Q: What is the target, and where does the binder sit?

A: It is a PqqD family peptide chaperone of the HPr-rel-A system, from Methylovulum psychrotolerans. The binder, a nanobody, is modelled against a site made of helices, a short strand and adjoining loops, with both aromatic and acidic side chains. All structures and binding effects here are computed, and none is measured.

Q: The target sequence is: MVQDYTVGLPEDGSVLCRFWGDECVAYHDLIGATHLIADAGAVLFKAVSAHPMNRAQLLAELSAAFEFPDDFVVADFFDTLVSNYQHLGLLAVTQHP

The starting nanobody, numbered sequentially rather than by an antibody scheme, is: DVQLVESGGGLVQPGGSLRLSCAYSGSISNILSVDWYRQAPGKERELVAGIYIYKDLPADSTNYADSVKGRFTISRDSAKNTVYLQMNSLKPEDTAVYYCNAVGLSGRRFGAYWGQGTQVTVSS

This is the structural model for those sequences.
Amino acid sequence: MVQDYTVGLPEDGSVLCRFWGDECVAYHDLIGATHLIADAGAVLFKAVSAHPMNRAQLLAELSAAFEFPDDFVVADFFDTLVSNYQHLGLLAVTQHP
Amino acid sequence: DVQLVESGGGLVQPGGSLRLSCAYSGSISNILSVDWYRQAPGKERELVAGIYIYKDLPADSTNYADSVKGRFTISRDSAKNTVYLQMNSLKPEDTAVYYCNAVGLSGRRFGAYWGQGTQVTVSS
Repeated sequence: MVQDYTVGLPEDGSVLCRFWGDECVAYHDLIGATHLIADAGAVLFKAVSAHPMNRAQLLAELSAAFEFPDDFVVADFFDTLVSNYQHLGLLAVTQHP
Repeated sequence: DVQLVESGGGLVQPGGSLRLSCAYSGSISNILSVDWYRQAPGKERELVAGIYIYKDLPADSTNYADSVKGRFTISRDSAKNTVYLQMNSLKPEDTAVYYCNAVGLSGRRFGAYWGQGTQVTVSS
């Protein structure tokens, strides 16, 4: 069973995103760090900037935006990417009760 | 046009070491991952080790097949556009053709690219 969770920007407003073409600049105002995010990451941030999304919805957004090779496990890449942004403090992940 | 060239294969005694290289070139600055696969005679191709090197990841993320954990190490040198597979404590069961596989972005398509393979033989 795939664990369900919701992904969004941190609710405290500490992360601001600006979108430029196919790229996103994410600024963490508490840390003062700026991150240039492109391609797959930009799709994720654009999607959650409107409102938080559950894992299935966000994974579908990524899968719709790009074609992947048949043998490529998109879910593993997706989970790795979300986890890395969470550890940077750029995304908030909420496990469902 | 993307090119992958494996090198470093050869004949080695059990317990020995080899380092494989996968050099990638062309318009693949948006590489997502590089994996090493191997295929022994009469067996299915299997994943050996992989590394996610996507530019939006703050650190590389690696994974290994259970049969090689603790013996093989995958790494990269971004300045040289090269991924390495360090193989230590080699066993006869590691004998195979080793292939590198890169996944990279062109437009909205992640394409898979394969090298031609390099033979590793572990024999007394």

Each round is compared with the incumbent, the best design so far. The opening substitution is P58→V in the binder's CDR2, where proline rests against target L88. How does it fare?

A: It is computed to be favorable and is kept. Valine still touches L88, and its backbone forms a hydrogen bond with target N84. Binder Y52 also gains one to the backbone of target F77. Replacing proline frees an amide and relaxes the backbone, which may let the loop settle better.

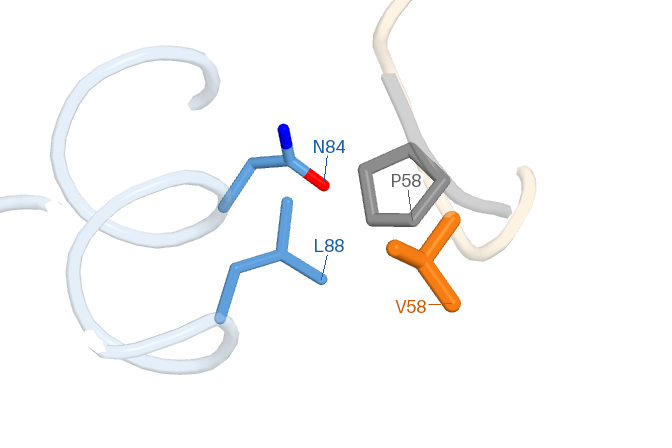
P58→V beside target N84 and L88, with the old side chain gray, the new one orange and target residues blue. Here and below, any dashes link polar atoms that lie close in one sampled model; the text counts only contacts that most of the models share.

Q: In CDR1, binder L32 lies against target F72 and F77. What does L32→V do?

A: This substitution is expected to enhance affinity greatly, and it joins the incumbent. Valine retains both partners, while binder F110 now reaches those same rings. The shorter side chain probably leaves room for F110 to complete a hydrophobic cluster.

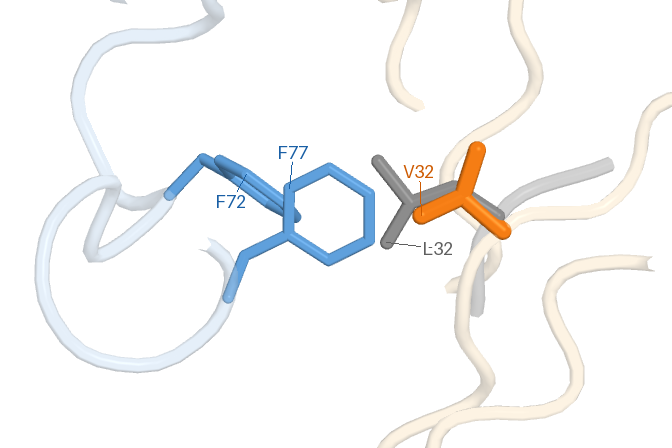
L32→V with target F72 and F77.

Q: Next door, binder S33 only grazes target F72. What about S33→N?

A: The change is computed to be unfavorable, so serine stays. Asparagine hardly touches F72 either, but binder Y52 and F110 lose contact with that ring, and the salt bridge from binder framework residue R45 to target D71 disappears. The larger side chain may disturb its neighbors' packing.

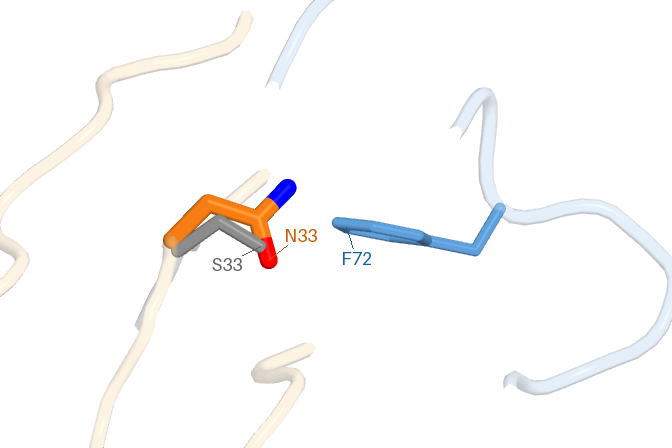
S33→N near target F72.

Q: In CDR3, binder A112 sits against target P69. How does A112→S compare?

A: It is computed to be neutral and is not adopted. Serine makes the same contact with P69, suggesting that this spot tolerates a small side chain with or without a hydroxyl.

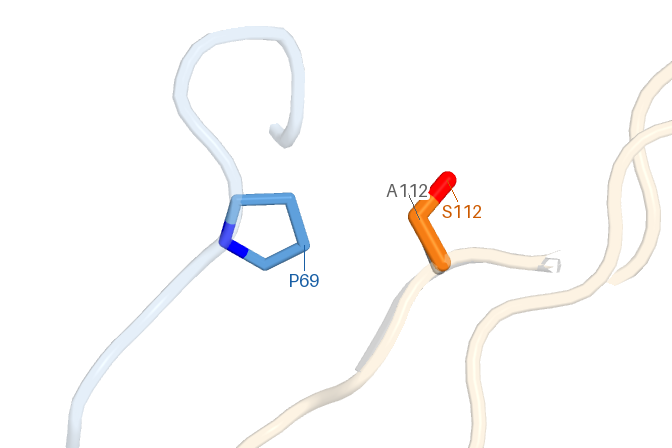
A112→S with target P69.

Q: Binder Y52, in CDR2, contacts target F72, F77 and T80 and hydrogen-bonds to the F77 backbone. What follows from Y52→Q?

A: Glutamine is expected to reduce affinity, and tyrosine remains. Q52 touches T80 and forms a hydrogen bond with it, but gives up both phenylalanines, and binder F110 loses F72 too. A polar contact seems a poor exchange for a ring lying against this aromatic surface.

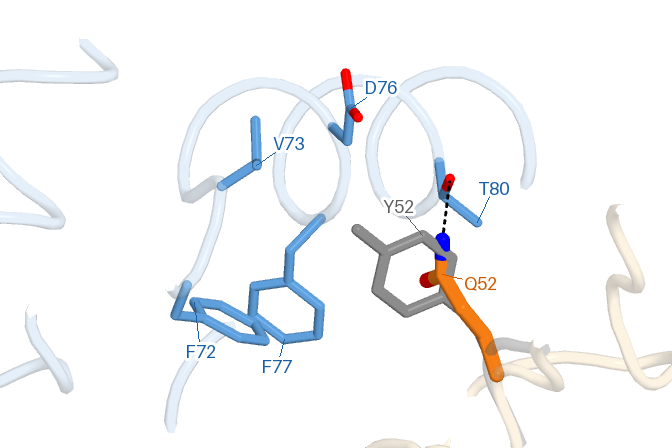
Y52→Q among target F72, V73, D76, F77 and T80.

Q: The next round is L57→F in CDR2, where the binder's leucine now leans on target T80 and N84. What is the prediction?

A: It is computed to be strongly unfavorable, so leucine is retained. Phenylalanine adds contacts with target F77 and L81, yet binder Y52 and F110 come away from target F72, and binder R45 from target D71. The bulky ring may wedge against the helix and shift the rest of the nanobody. More contact at one position need not improve the whole interface.

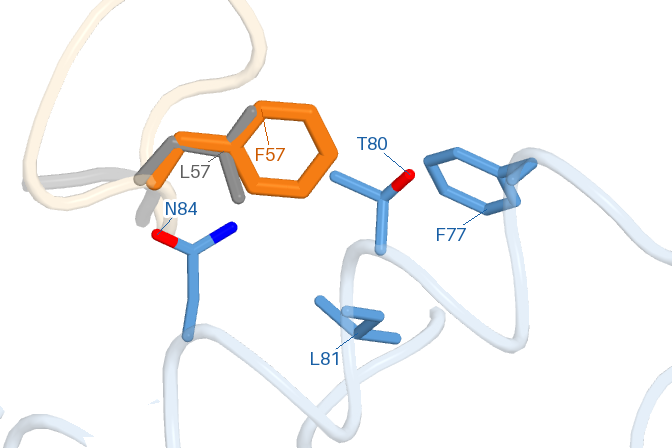
L57→F with target F77, T80, L81 and N84.

Q: Binder L105, in CDR3, rests on target D39 and F66. What happens with L105→K?

A: Affinity is expected to be reduced, and the incumbent stands. Lysine keeps both contacts and forms a salt bridge with D39, but binder K55 loses its own bridge to that residue. Binder Y54 loses its hydrogen bond to the target A38 backbone, despite new packing on target A38 and A40, and the bridge from binder R45 to target D71 breaks. The new charge probably competes for an aspartate that already has a partner.

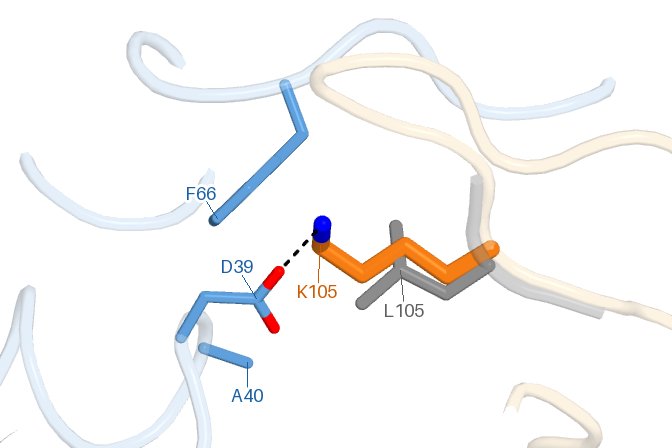
L105→K with target D39, A40 and F66.

Q: Also in CDR3, binder R109 lies against target E67. Does R109→K matter?

A: Affinity is expected to stay about the same, so arginine remains. Lysine touches E67 as well, and the swap preserves both the positive charge and a long, flexible chain.

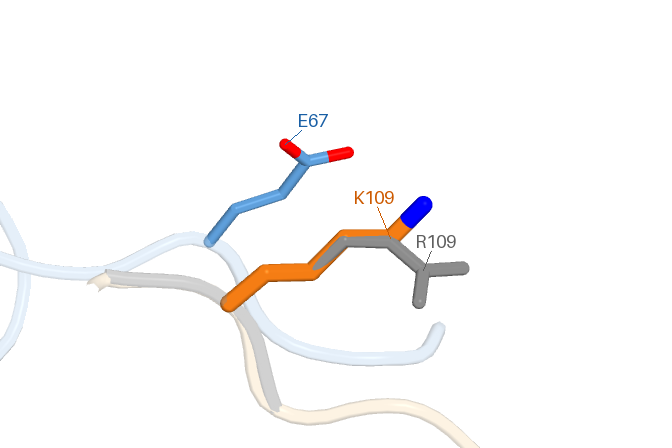
R109→K beside target E67.

Q: In CDR2, binder Y54 hydrogen-bonds to the backbone of target A38 and A40 while packing against target F77 and L81. How does Y54→S turn out?

A: A large reduction in affinity is expected, and the substitution is dropped. Serine has no lasting contact with the target. Binder R45 and K55 lose their salt bridges, and binder Y52 its bond to the target F77 backbone. Serine has a hydroxyl too, but presumably lacks the reach to place it and the ring to cover the hydrophobic surface.

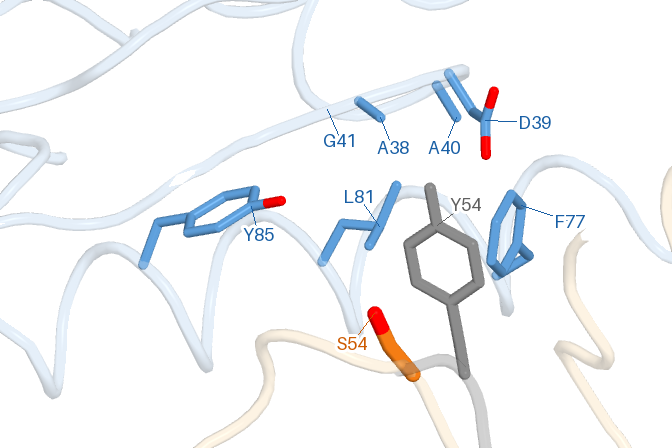
Y54→S among target A38, D39, A40, G41, F77, L81 and Y85.

Q: Back at binder L105, which touches target D39 and F66, what does L105→I give?

A: Isoleucine is computed to be favorable and enters the incumbent. It holds both contacts and adds target A40. Meanwhile, binder Y52 gains a hydrogen bond to target D76 and lets go of target F72. Branching closer to the backbone may fit this spot better, without bringing in a competing charge.

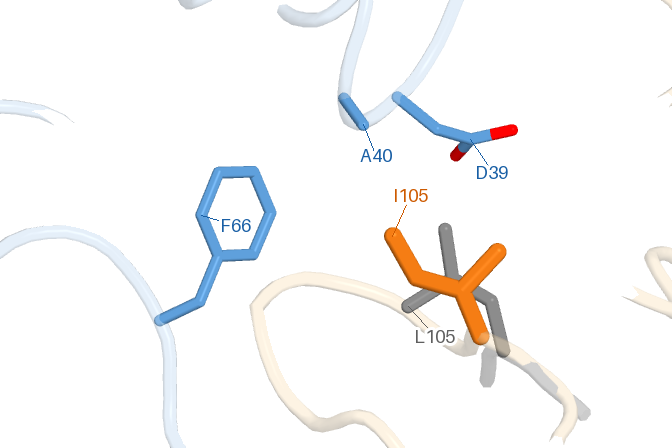
L105→I with target D39, A40 and F66.

Q: In this incumbent, binder R109 only brushes target F66 and E67. What about R109→F?

A: The substitution is computed to be neutral and is not carried forward. Phenylalanine lies against E67. Since an uncharged ring does about as well as arginine, the charge here probably contributes little.

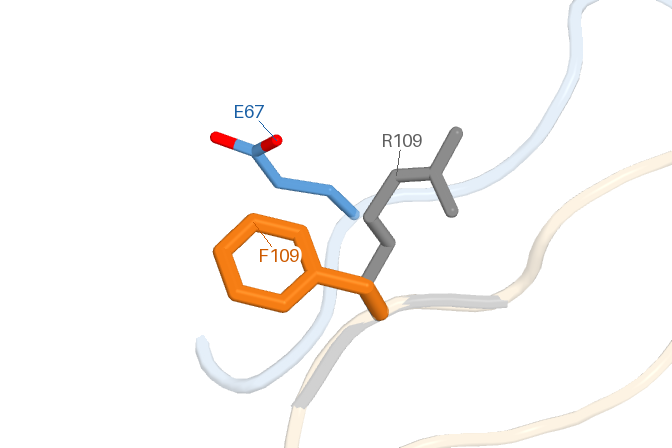
R109→F beside target E67.

Q: Binder Y52 now packs against target D76 and F77, with hydrogen bonds to D76 and the F77 backbone. How does Y52→R fare?

A: It is computed to be unfavorable, leaving tyrosine in place. Arginine forms a salt bridge with D76 but abandons F77. Binder V103 also loses target P69, and binder I105 loses target A40. As with glutamine, a polar interaction apparently cannot make up for the ring's fit against F77.

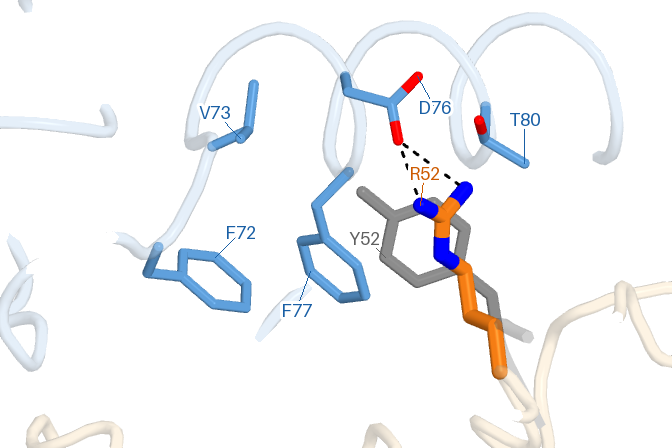
Y52→R among target F72, V73, D76, F77 and T80.

Q: A112→S comes up again, now with I105 present and the binder's alanine still on target P69. What is the outcome?

A: No appreciable change in affinity is expected, and alanine stays. Serine again keeps the P69 contact, and its hydroxyl seems to add nothing useful.

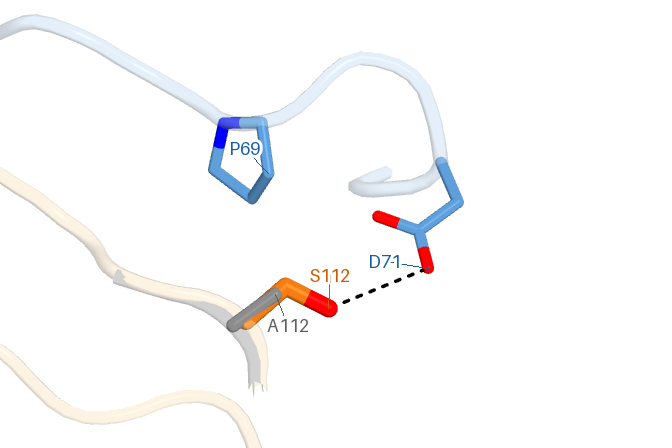
A112→S near target P69 and D71.

Q: Binder F110, in CDR3, nestles among target F66, F68, F72 and F77, and its backbone hydrogen-bonds to that of target E67. What does F110→Y do?

A: The result is computed to be very unfavorable, so phenylalanine is kept. Tyrosine preserves the backbone bond and most of the packing, but touches P69 in place of F72. Binder V32 also loses F72, binder R45 its bridge to target D71, and binder Y52 its hydrogen bond to target D76. This aromatic pocket likely has neither room nor a partner for a hydroxyl.

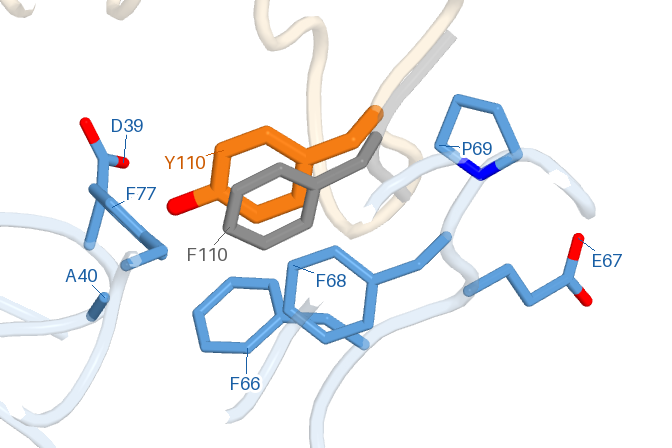
F110→Y among target D39, A40, F66, E67, F68, P69 and F77.

Q: R109→K also returns, with the binder's arginine just skimming target F66 and E67. How does it compare now?

A: It is once more computed to be neutral, and the incumbent is unchanged. Lysine rests on E67. The similar results for arginine, lysine and phenylalanine suggest an undemanding position at the interface's edge.

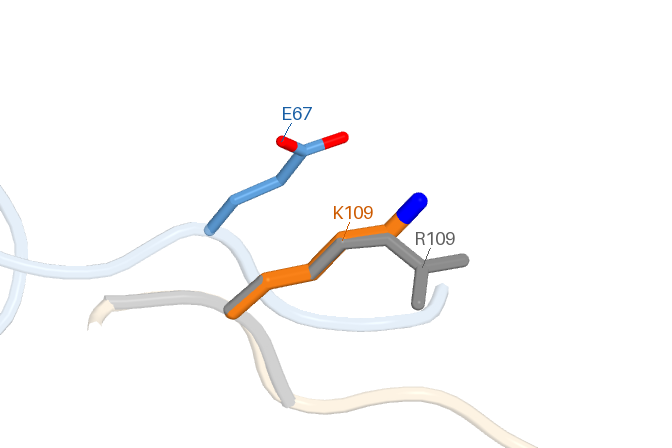
R109→K with target E67.

Q: Binder V103, in CDR3, contacts target P69 and F72. What is predicted for V103→R?

A: Arginine is expected to reduce affinity sharply, so valine remains. R103 keeps F72 and forms a salt bridge with target D71, but the P69 contact goes, as does binder R45's bridge to D71. It seems to exchange one salt bridge for another while sacrificing a compact hydrophobic fit.

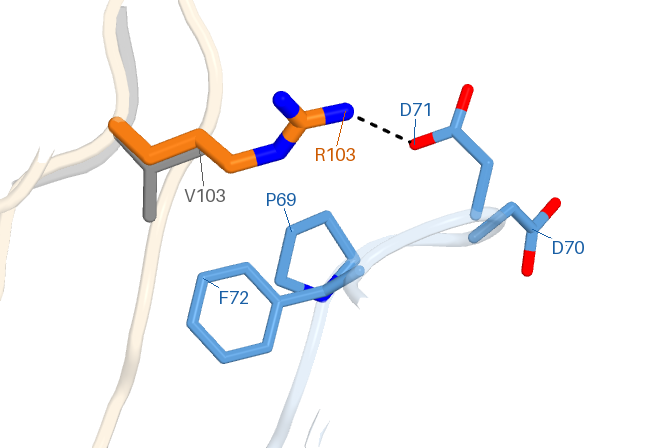
V103→R with target P69, D70, D71 and F72.

Q: Binder Y54 still bonds to the backbone of target A38 and A40 and lies on target F77 and L81. What comes of Y54→K?

A: It is computed to be highly unfavorable and is set aside. Lysine makes only glancing contact with target D39 and F77. Binder K55 loses its bridge to D39, binder Y52 its bond to target D76, and binder D56 its packing on target Y85. Together with the serine result, this suggests that the site needs a rigid ring with a polar tip, which neither length nor a hydroxyl alone supplies.

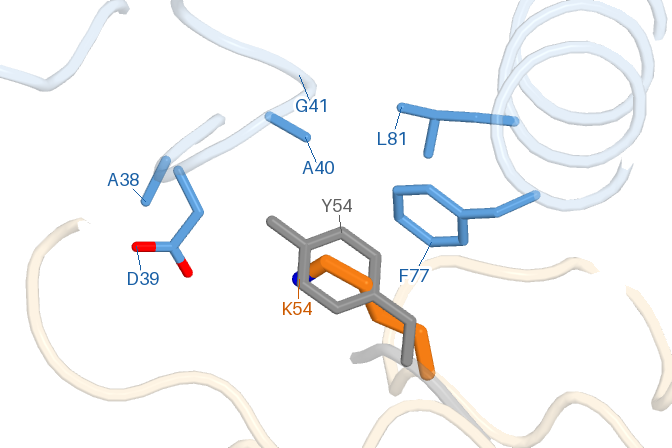
Y54→K among target A38, D39, A40, G41, F77 and L81.

Q: Which design is best overall?

A: It is the incumbent carrying L32→V, P58→V and L105→I. It is expected to have much higher affinity than the starting nanobody, and its interface is predicted with confidence.

Its sequence is: DVQLVESGGGLVQPGGSLRLSCAYSGSISNIVSVDWYRQAPGKERELVAGIYIYKDLVADSTNYADSVKGRFTISRDSAKNTVYLQMNSLKPEDTAVYYCNAVGISGRRFGAYWGQGTQVTVSS

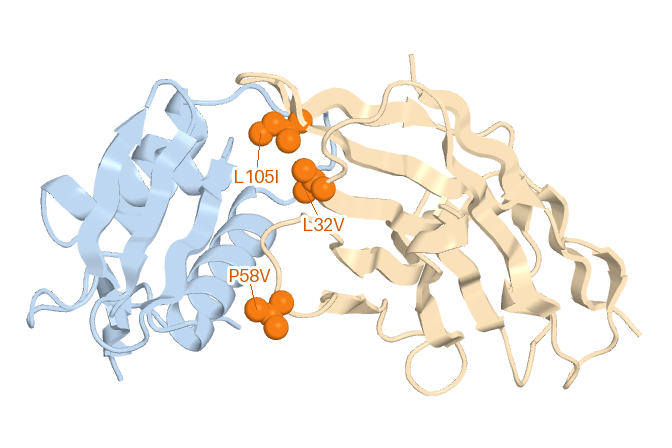
The final complex, with the target pale blue, the binder pale orange and side chains that differ from the start as orange spheres.

Q: What does this target want from a binder?

A: The predictions favor close hydrophobic packing on target F66, F68, F72 and F77. On the binder, that means phenylalanine at 110, compact valines at 32 and 103, and isoleucine at 105. They favor tyrosines at 52 and 54, whose rings lie on target F77 while they hydrogen-bond to the target. Along the target helix from T80 to L88, leucine at binder position 57 and valine at 58 are preferred. Binder positions 109 and 112 tolerate the replacements tried.

The predictions disfavor extra bulk at binder positions 33 and 57, a hydroxyl on the ring at 110, and the loss of either tyrosine. They also argue against adding positive charge simply because an acidic residue is near. Target D39 and D71 already pair with binder K55 and R45, and each new salt bridge tried comes at the cost of existing contacts.